# Nanobody substitutions against a plasmid stabilization protein

The target was a plasmid stabilization system protein from Deinococci. Its site combined an exposed strand near the N-terminus with the neighbouring helices. All structures and binding outcomes came from computed models, and none was measured.

Target sequence: MAYTLAISKRVGKDMAGLPKEARERIIEKLKELANEPFAPGTIKLKGEASYRVRVGDYRIVFDVDTKTQTITVLAVGDRKDIYKR

Starting nanobody: QVQLQESGGGLVAAGGSLRLSCAASGNTFSGLVVGWYRQAPGKERELVASISSRGGTNYADSVKGRFTISRDNAKNTVYLAMASLKPEDTAVYYCAASINILDDSGSMTSPLVPYWGQGTQVTVSS

The two are predicted to dock like this:
């Protein structure tokens, strides 16, 4: 029943560059989203088919495809810097 | 804490069979692709087989037709059934869970593997 998590090579590289603790917390959040993509704390971005959640000082932007049951991570970054991308 | 636990390794004669198991604690597999990797002495770790959360499978060419990966979601366990074993299959076998990375050239790109098992030895004698 869980959604499949997927990331691009670029997002994978960005995650690999994070401090270990931050990366681990983000991975645990992604696993929670795989089971419940629209849980409290998930915010739909206006005018887009994407969503965001917060993990400490970081934000995760992701797409949910309910037809294929896939969550694609579009961006991960420090919330102060995520809009500069 | 142990997140992934392998079992089922051992000594087996060439042509024989073994079944490896990888049991996960809690929600360790959730959303992740589970793979079996192996590492022979002096060699780099290589992917042997993987299974997605939706059941899609991939195999290394060297094991196609001989090995079968499967999962039992109710038991939170992934299996590797190994048949027609050869001395070249001798290695430590590791279970790992990773986030799937999509690319144009293949399904087995895994620069981020958050969970590894401890490994189980498989030795195939001639």
């Amino acid at each position: 029943m869980a959604y499949t998590l997927a990331i691009s090579k670029r997002v994978g590289k960005d995650m690999a560059g994070l401090p270990k603790e931050a990366r681990e917390r983000i991975i645990e959040k992604l696993k929670e989203l795989a089971n419940e993509p629209f849980a409290p704390g998930t915010i739909k971005l206006k005018g887009e088919a994407s969503y965001r959640v917060r993990v400490g000082d970081y934000r995760i932007v992701f797409d949910v495809d309910t037809k294929t049951q896939t969550i694609t991570v579009l961006a991960v970054g420090d919330r102060k810097d995520i809009y500069k991308r | 804490q142990v997140q992934l636990q392998e079992s089922g390794g051992g000594l087996v004669a060439a042509g024989g069979s073994l079944r490896l198991s990888c049991a996960a604690s809690g929600n360790t597999f959730s959303g992740l692709v589970v793979g079996w990797y192996r590492q022979a002495p002096g060699k780099e770790r290589e992917l042997v087989a993987s299974i997605s959360s939706r059941g899609g499978t991939n195999y290394a060419d060297s094991v196609k037709g001989r090995f079968t990966i499967s999962r039992d979601n109710a038991k939170n366990t992934v299996y590797l059934a190994m048949a027609s074993l050869k001395p070249e299959d001798t290695a430590v076998y590791y279970c790992a869970a990773s986030i799937n990375i999509l690319d144009d050239s293949g399904s087995m790109t895994s620069p981020l593997v958050p969970y590894w098992g401890q490994g189980t030895q498989v030795t195939v004698s001639s």

Numbering runs sequentially along each chain, without an antibody scheme. Every substitution was in the nanobody, within its binding loops CDR1, CDR2 and CDR3, and each mutant was built on the running best.

## The strand edge and nearby helix

The first mutant had serine in place of Thr28, which grazed target Lys31, and methionine in place of Leu102, which rested on target Ala6 and paired backbones with Ile7. With these applied, binding was expected to weaken. No reliable pose emerged to explain why.

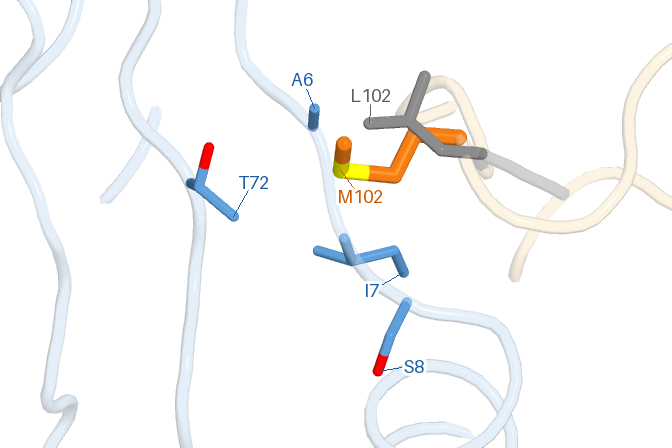
Methionine in place of Leu102 near target Ala6 and Ile7, with the old side chain gray, the new orange and target residues blue. Here and below, any dashes link polar atoms that lie close in one sampled model; only those that persist from model to model count as bonds in the text.

Next came phenylalanine in place of Ser30, arginine in place of Ser53 and glutamate in place of Leu102. The serines had hydrogen-bonded to target Asn35 and Thr4, respectively. Predicted affinity stood far below that of the running best. The pose was uncertain, but added bulk and charge may have fitted poorly.

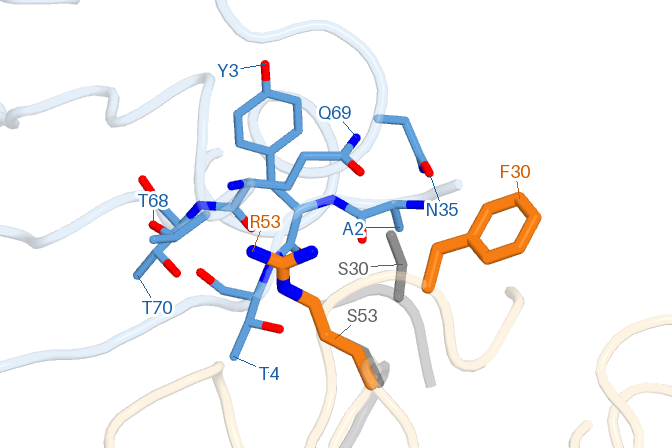
Phe30 and Arg53, overlaid on the earlier pose, near target Thr4 and Asn35.

Valine in place of Ser30 and methionine in place of Leu102 accompanied arginine in place of Tyr115, which had hydrogen-bonded to target Glu28 and Lys31. The change hurt predicted binding. No dependable pose resulted, though arginine might have been repelled by that lysine.

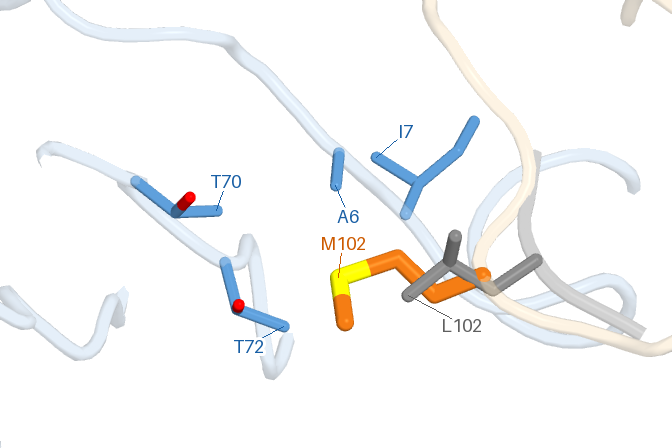
Methionine in place of Leu102 beside target Ala6 and Ile7.

Another mutant put isoleucine in place of Gly31, phenylalanine in place of Leu32 and tyrosine in place of Ile101. Gly31 had paired backbones with target Leu5, which Leu32 brushed, while Ile101 lay against target Ile7 and Lys9. Modelled binding was far weaker than for the running best. Placement was unresolved, and crowding of the strand was one possible cause.

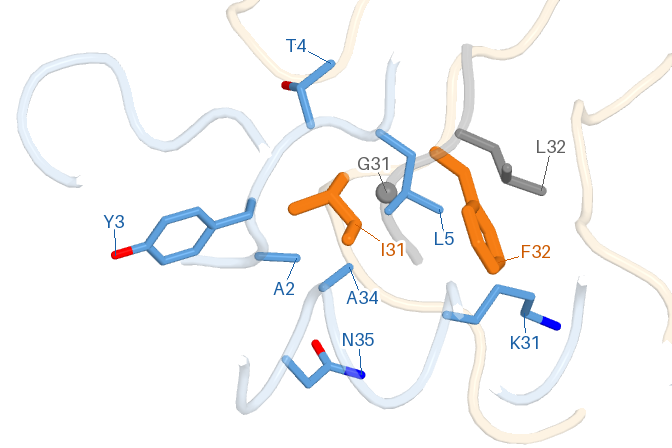
Ile31 and Phe32, overlaid on the earlier pose, near target Leu5 and Lys31.

## The target's N-terminal corner

Isoleucine in place of Ser30 and threonine in place of Ser53 came with histidine in place of Arg54, a hydrogen-bond partner of target Gln69. In silico, affinity improved, and this mutant became the running best.

Ile30 packed against target Lys31 and Asn35, and Thr53 kept the bond to target Thr4. His54 lay against target Met1 and Gln69 while hydrogen-bonding to Thr4 and the Ala2 backbone. Its compact ring, able to donate and accept hydrogen bonds, plausibly suited this corner, although no substitution was tested alone.

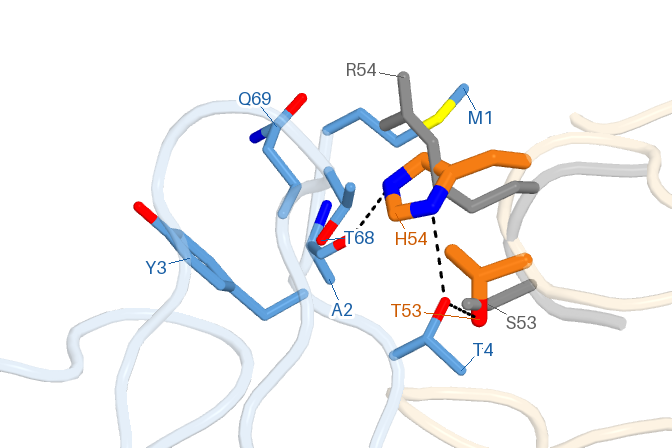
His54 and Thr53 as substituted, near target Met1, Ala2, Thr4 and Gln69.

## The pocket between strand and helices

Leucine in place of Ile30 and methionine in place of Gly31 were combined with phenylalanine in place of Leu112, which had nestled among target Ile7, Gly12, Met15 and Arg23. Once these were applied, binding was expected to weaken greatly. No pose was trustworthy. As with isoleucine earlier, a side chain at position 31 may have obstructed backbone pairing.

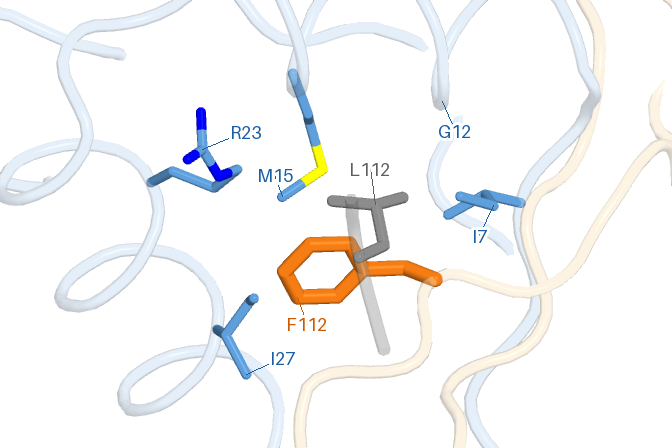
Phenylalanine in place of Leu112, overlaid on the earlier pose, near target Met15 and Ile27.

Threonine in place of the pocket residue Leu112 was paired with phenylalanine in place of Tyr115, the partner of target Glu28 and Lys31. Computed affinity stood far below that of the running best. The pose was unclear, but losing hydrophobic surface and the tyrosine hydroxyl could both have mattered.

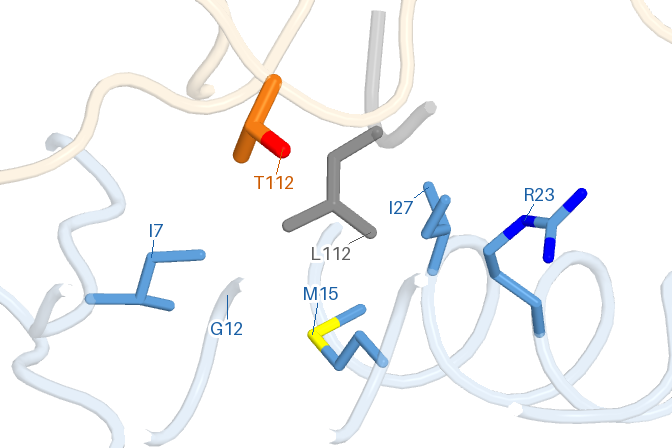
Threonine in place of Leu112 among target Ile7, Met15 and Arg23.

The next mutant carried valine in place of Ile101, tyrosine in place of Asp103 and aspartate in place of Tyr115. Ile101 and Asp103 had both touched target Lys9. The change badly hurt predicted binding. Without a settled pose, repulsion between Asp115 and target Glu28 remained conjecture.

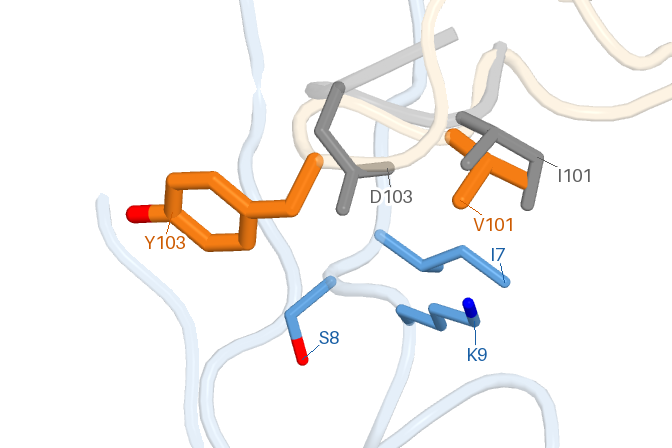
The Val101 and Tyr103 substitutions beside target Ile7, Ser8 and Lys9.

Isoleucine in place of Thr53, phenylalanine in place of Leu102 and alanine in place of Leu112 altered residues that had met target Thr4, Ala6 and the pocket, respectively. Modelled binding was much weaker than for the running best. No clear arrangement emerged, though a lost hydroxyl and an underfilled pocket were plausible costs.

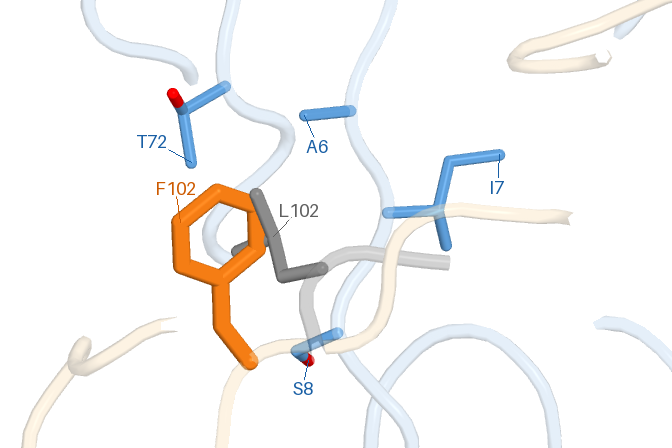
Phenylalanine in place of Leu102 near target Ala6, Ile7 and Thr72.

## Around target Lys9

Serine went in place of Ile101, which lay on target Ile7 and Lys9, and valine in place of Thr109, which had no consistent contact. In silico, affinity improved greatly, making this the running best.

Ser101 still touched target Ile7, and Val109 now met target Lys9. Binder Pro111 lost target Ala16, and Leu112 lost target Arg23. Valine may have covered the lysine's aliphatic stem while the smaller serine eased crowding, but their contributions were not separated.

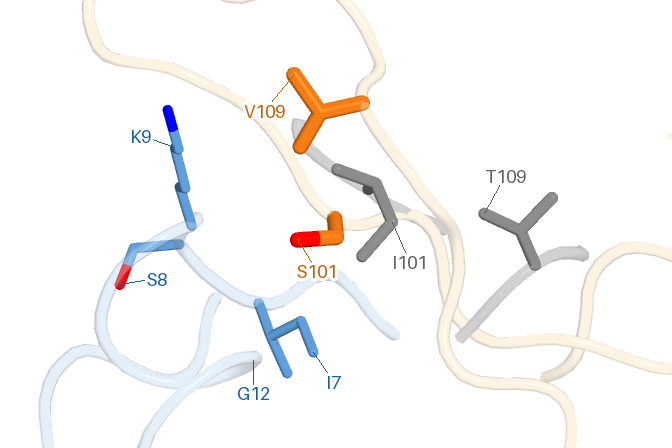
The Ser101 and Val109 substitutions near target Ile7, Lys9 and Gly12.

Phenylalanine in place of Ile30, aspartate in place of Ser101 and isoleucine in place of Val109 followed, at contacts with target Lys31, Ile7 and Lys9, respectively. With these applied, binding was expected to weaken sharply. The pose was unreliable, as with the earlier Phe30 mutant, so the ring may have been too large.

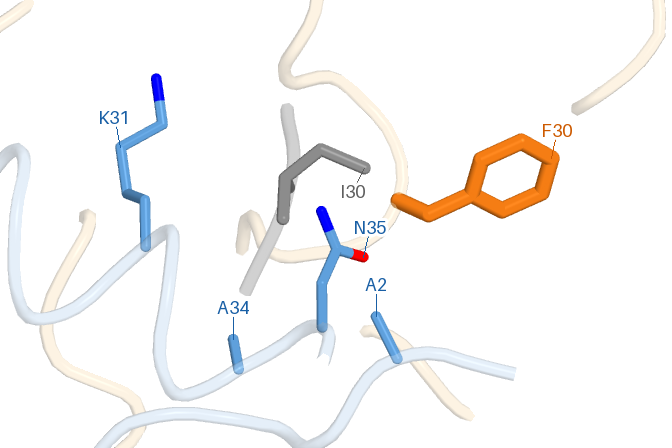
Phenylalanine in place of Ile30, overlaid on the earlier pose, near target Lys31 and Asn35.

## The helical face and its flanks

Serine went in place of Thr53, by then resting on target Ala2, and phenylalanine in place of Leu112, which touched target Ile7 and Met15. Predicted affinity stood about level with that of the running best, which was kept. Ser53 hydrogen-bonded to target Thr4, and Phe112 additionally reached target Arg23 and Ile27. These extra contacts did not explain the flat result.

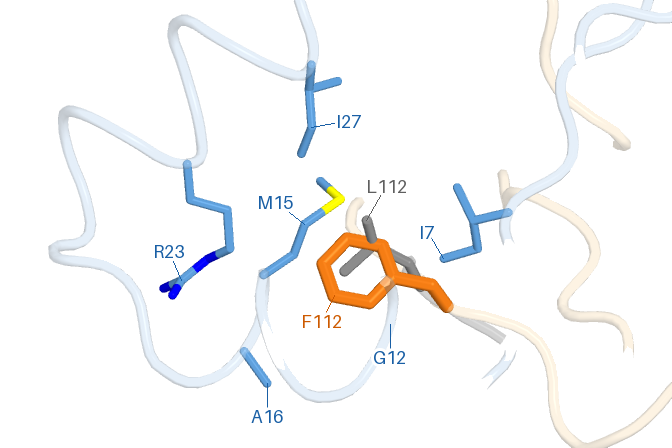
Phenylalanine in place of Leu112 among target Ile7, Met15, Arg23 and Ile27.

Aspartate in place of Asn27 and tyrosine in place of Thr28 joined methionine in place of Leu112. Both old CDR1 residues had made backbone hydrogen bonds to target Lys31. The change hurt predicted binding severely. Met112 reached target Ile27 and Tyr28 leaned on target Lys31, but that lysine lost its hydrogen bonds to binder positions 27, 28 and 115, probably outweighing the new packing.

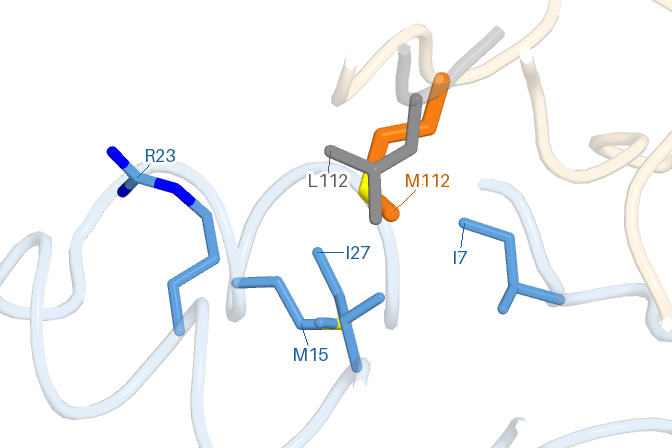
Methionine in place of Leu112 near target Ile7, Met15 and Ile27.

Threonine in place of Leu102, whose backbone paired with target Ile7 and Lys9, came with glutamate in place of Leu112 and tryptophan in place of Tyr115. Modelled binding was far weaker than for the running best. Thr102 hydrogen-bonded along the strand, but Glu112 traded target Ile7 and Met15 for Ala16 and Arg23. Trp115 found no lasting partner, and Pro114 left target Ile27. Charge probably suited the hydrophobic pocket poorly.

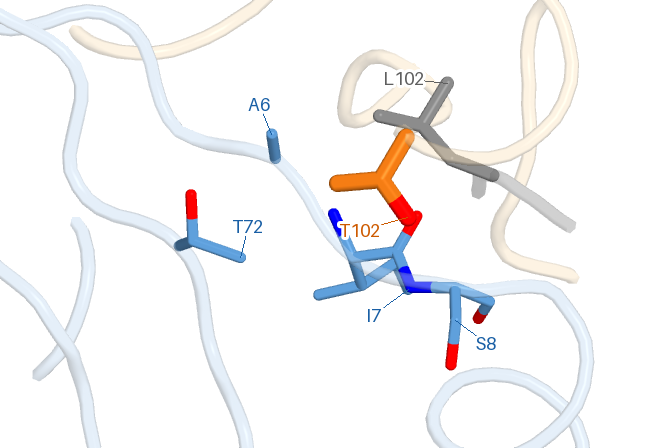
Threonine in place of Leu102 beside target Ala6, Ile7 and Ser8.

Serine in place of both Ile30 and Thr53, with arginine in place of His54, restored the starting residues there. Ile30 had touched target Lys31, Thr53 target Ala2, and His54 target Met1, Thr4 and Gln69. In silico, affinity declined steeply. No convincing pose remained, suggesting that the replaced trio still mattered as a group.

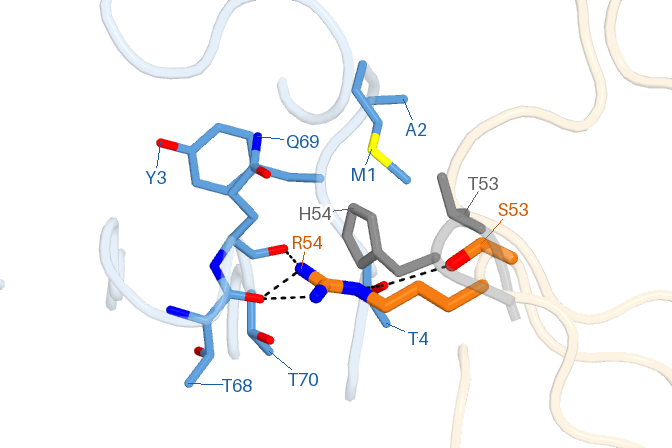
The Arg54 and Ser53 substitutions near target Met1, Thr4 and Gln69.

Threonine in place of Val33 and arginine in place of Ser107 accompanied phenylalanine in place of Leu112. Val33 had skimmed target Thr4, and Ser107 had no stable contact. With these applied, binding was expected to strengthen, and the mutant became the running best.

Phe112 spanned target Ile7, Met15, Ala16, Arg23 and Ile27, whereas Thr33 and Arg107 made no persistent contact. Fuller packing may have helped, but phenylalanine had brought no gain alongside Ser53, so its neighbours in the design probably mattered.

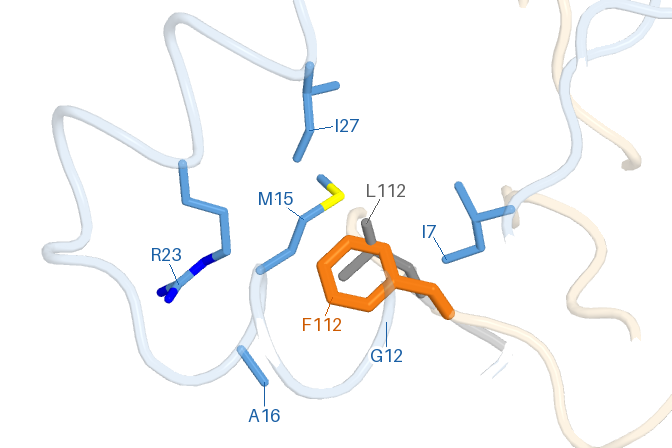
Phenylalanine in place of Leu112 among target Ile7, Met15, Ala16, Arg23 and Ile27.

## CDR3 along the strand

Tryptophan went in place of Asn100, which touched target Ala6 and paired backbones with Ile7, and isoleucine in place of Ser101, which only grazed the strand. The change greatly hurt predicted binding. Ile101 packed against target Ile7 and Lys9, but Trp100 lacked the Ala6 contact and Leu102 lost its backbone bond to target Lys9. Some CDR2 packing also disappeared, so the bulk may have shifted the nanobody.

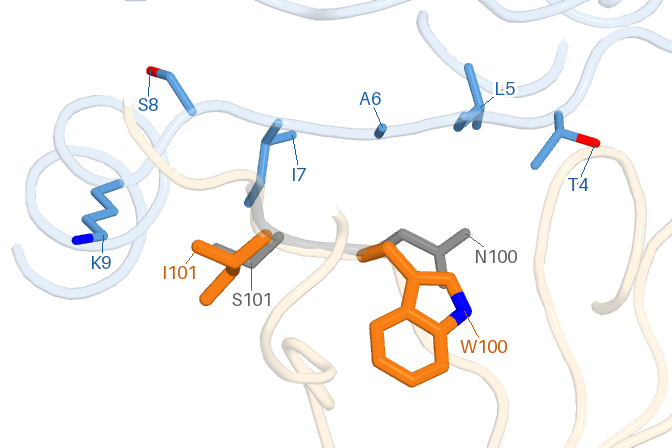
The Trp100 and Ile101 substitutions along target Ala6, Ile7 and Lys9.

## The whole interface

The overall best design carried Ile30, Thr33, Thr53, His54, Ser101, Arg107, Val109 and Phe112. Its interface was confidently modelled, and its predicted binding far exceeded that of the start.

Final nanobody: QVQLQESGGGLVAAGGSLRLSCAASGNTFIGLTVGWYRQAPGKERELVASISTHGGTNYADSVKGRFTISRDNAKNTVYLAMASLKPEDTAVYYCAASINSLDDSGRMVSPFVPYWGQGTQVTVSS

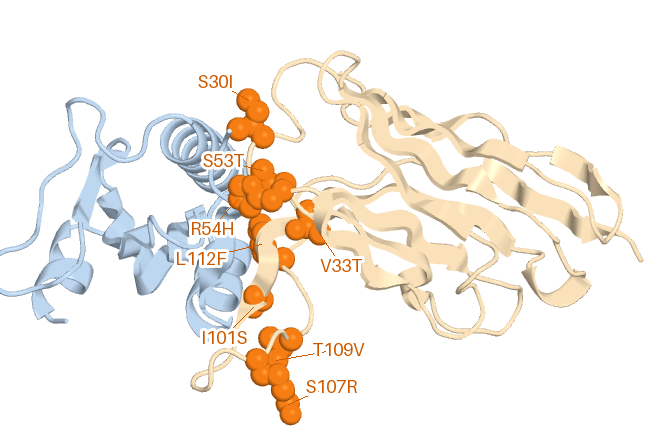
The final complex, with the target pale blue, the binder pale orange and side chains differing from the start as orange spheres.

The predictions favored backbone pairing from binder Gly31, Asn100 and Leu102 to target Leu5, Ile7 and Lys9, with hydrophobic Ile99 alongside. They preferred a small serine at binder position 101 together with valine at 109, and the combination of aliphatic Ile30, Thr53 and His54. On the helical side, they favored leucine or phenylalanine at 112, Pro114 against target Ile27, and hydrogen bonds from Asn27 and Tyr115 to the target's Glu28 and Lys31 patch.

They disfavored mutants with bulk at binder positions 31 or 100, phenylalanine at 30, small or charged residues at 112, or replacements for Leu102 or Tyr115. Because substitutions always came in groups, each single-position preference remained an inference.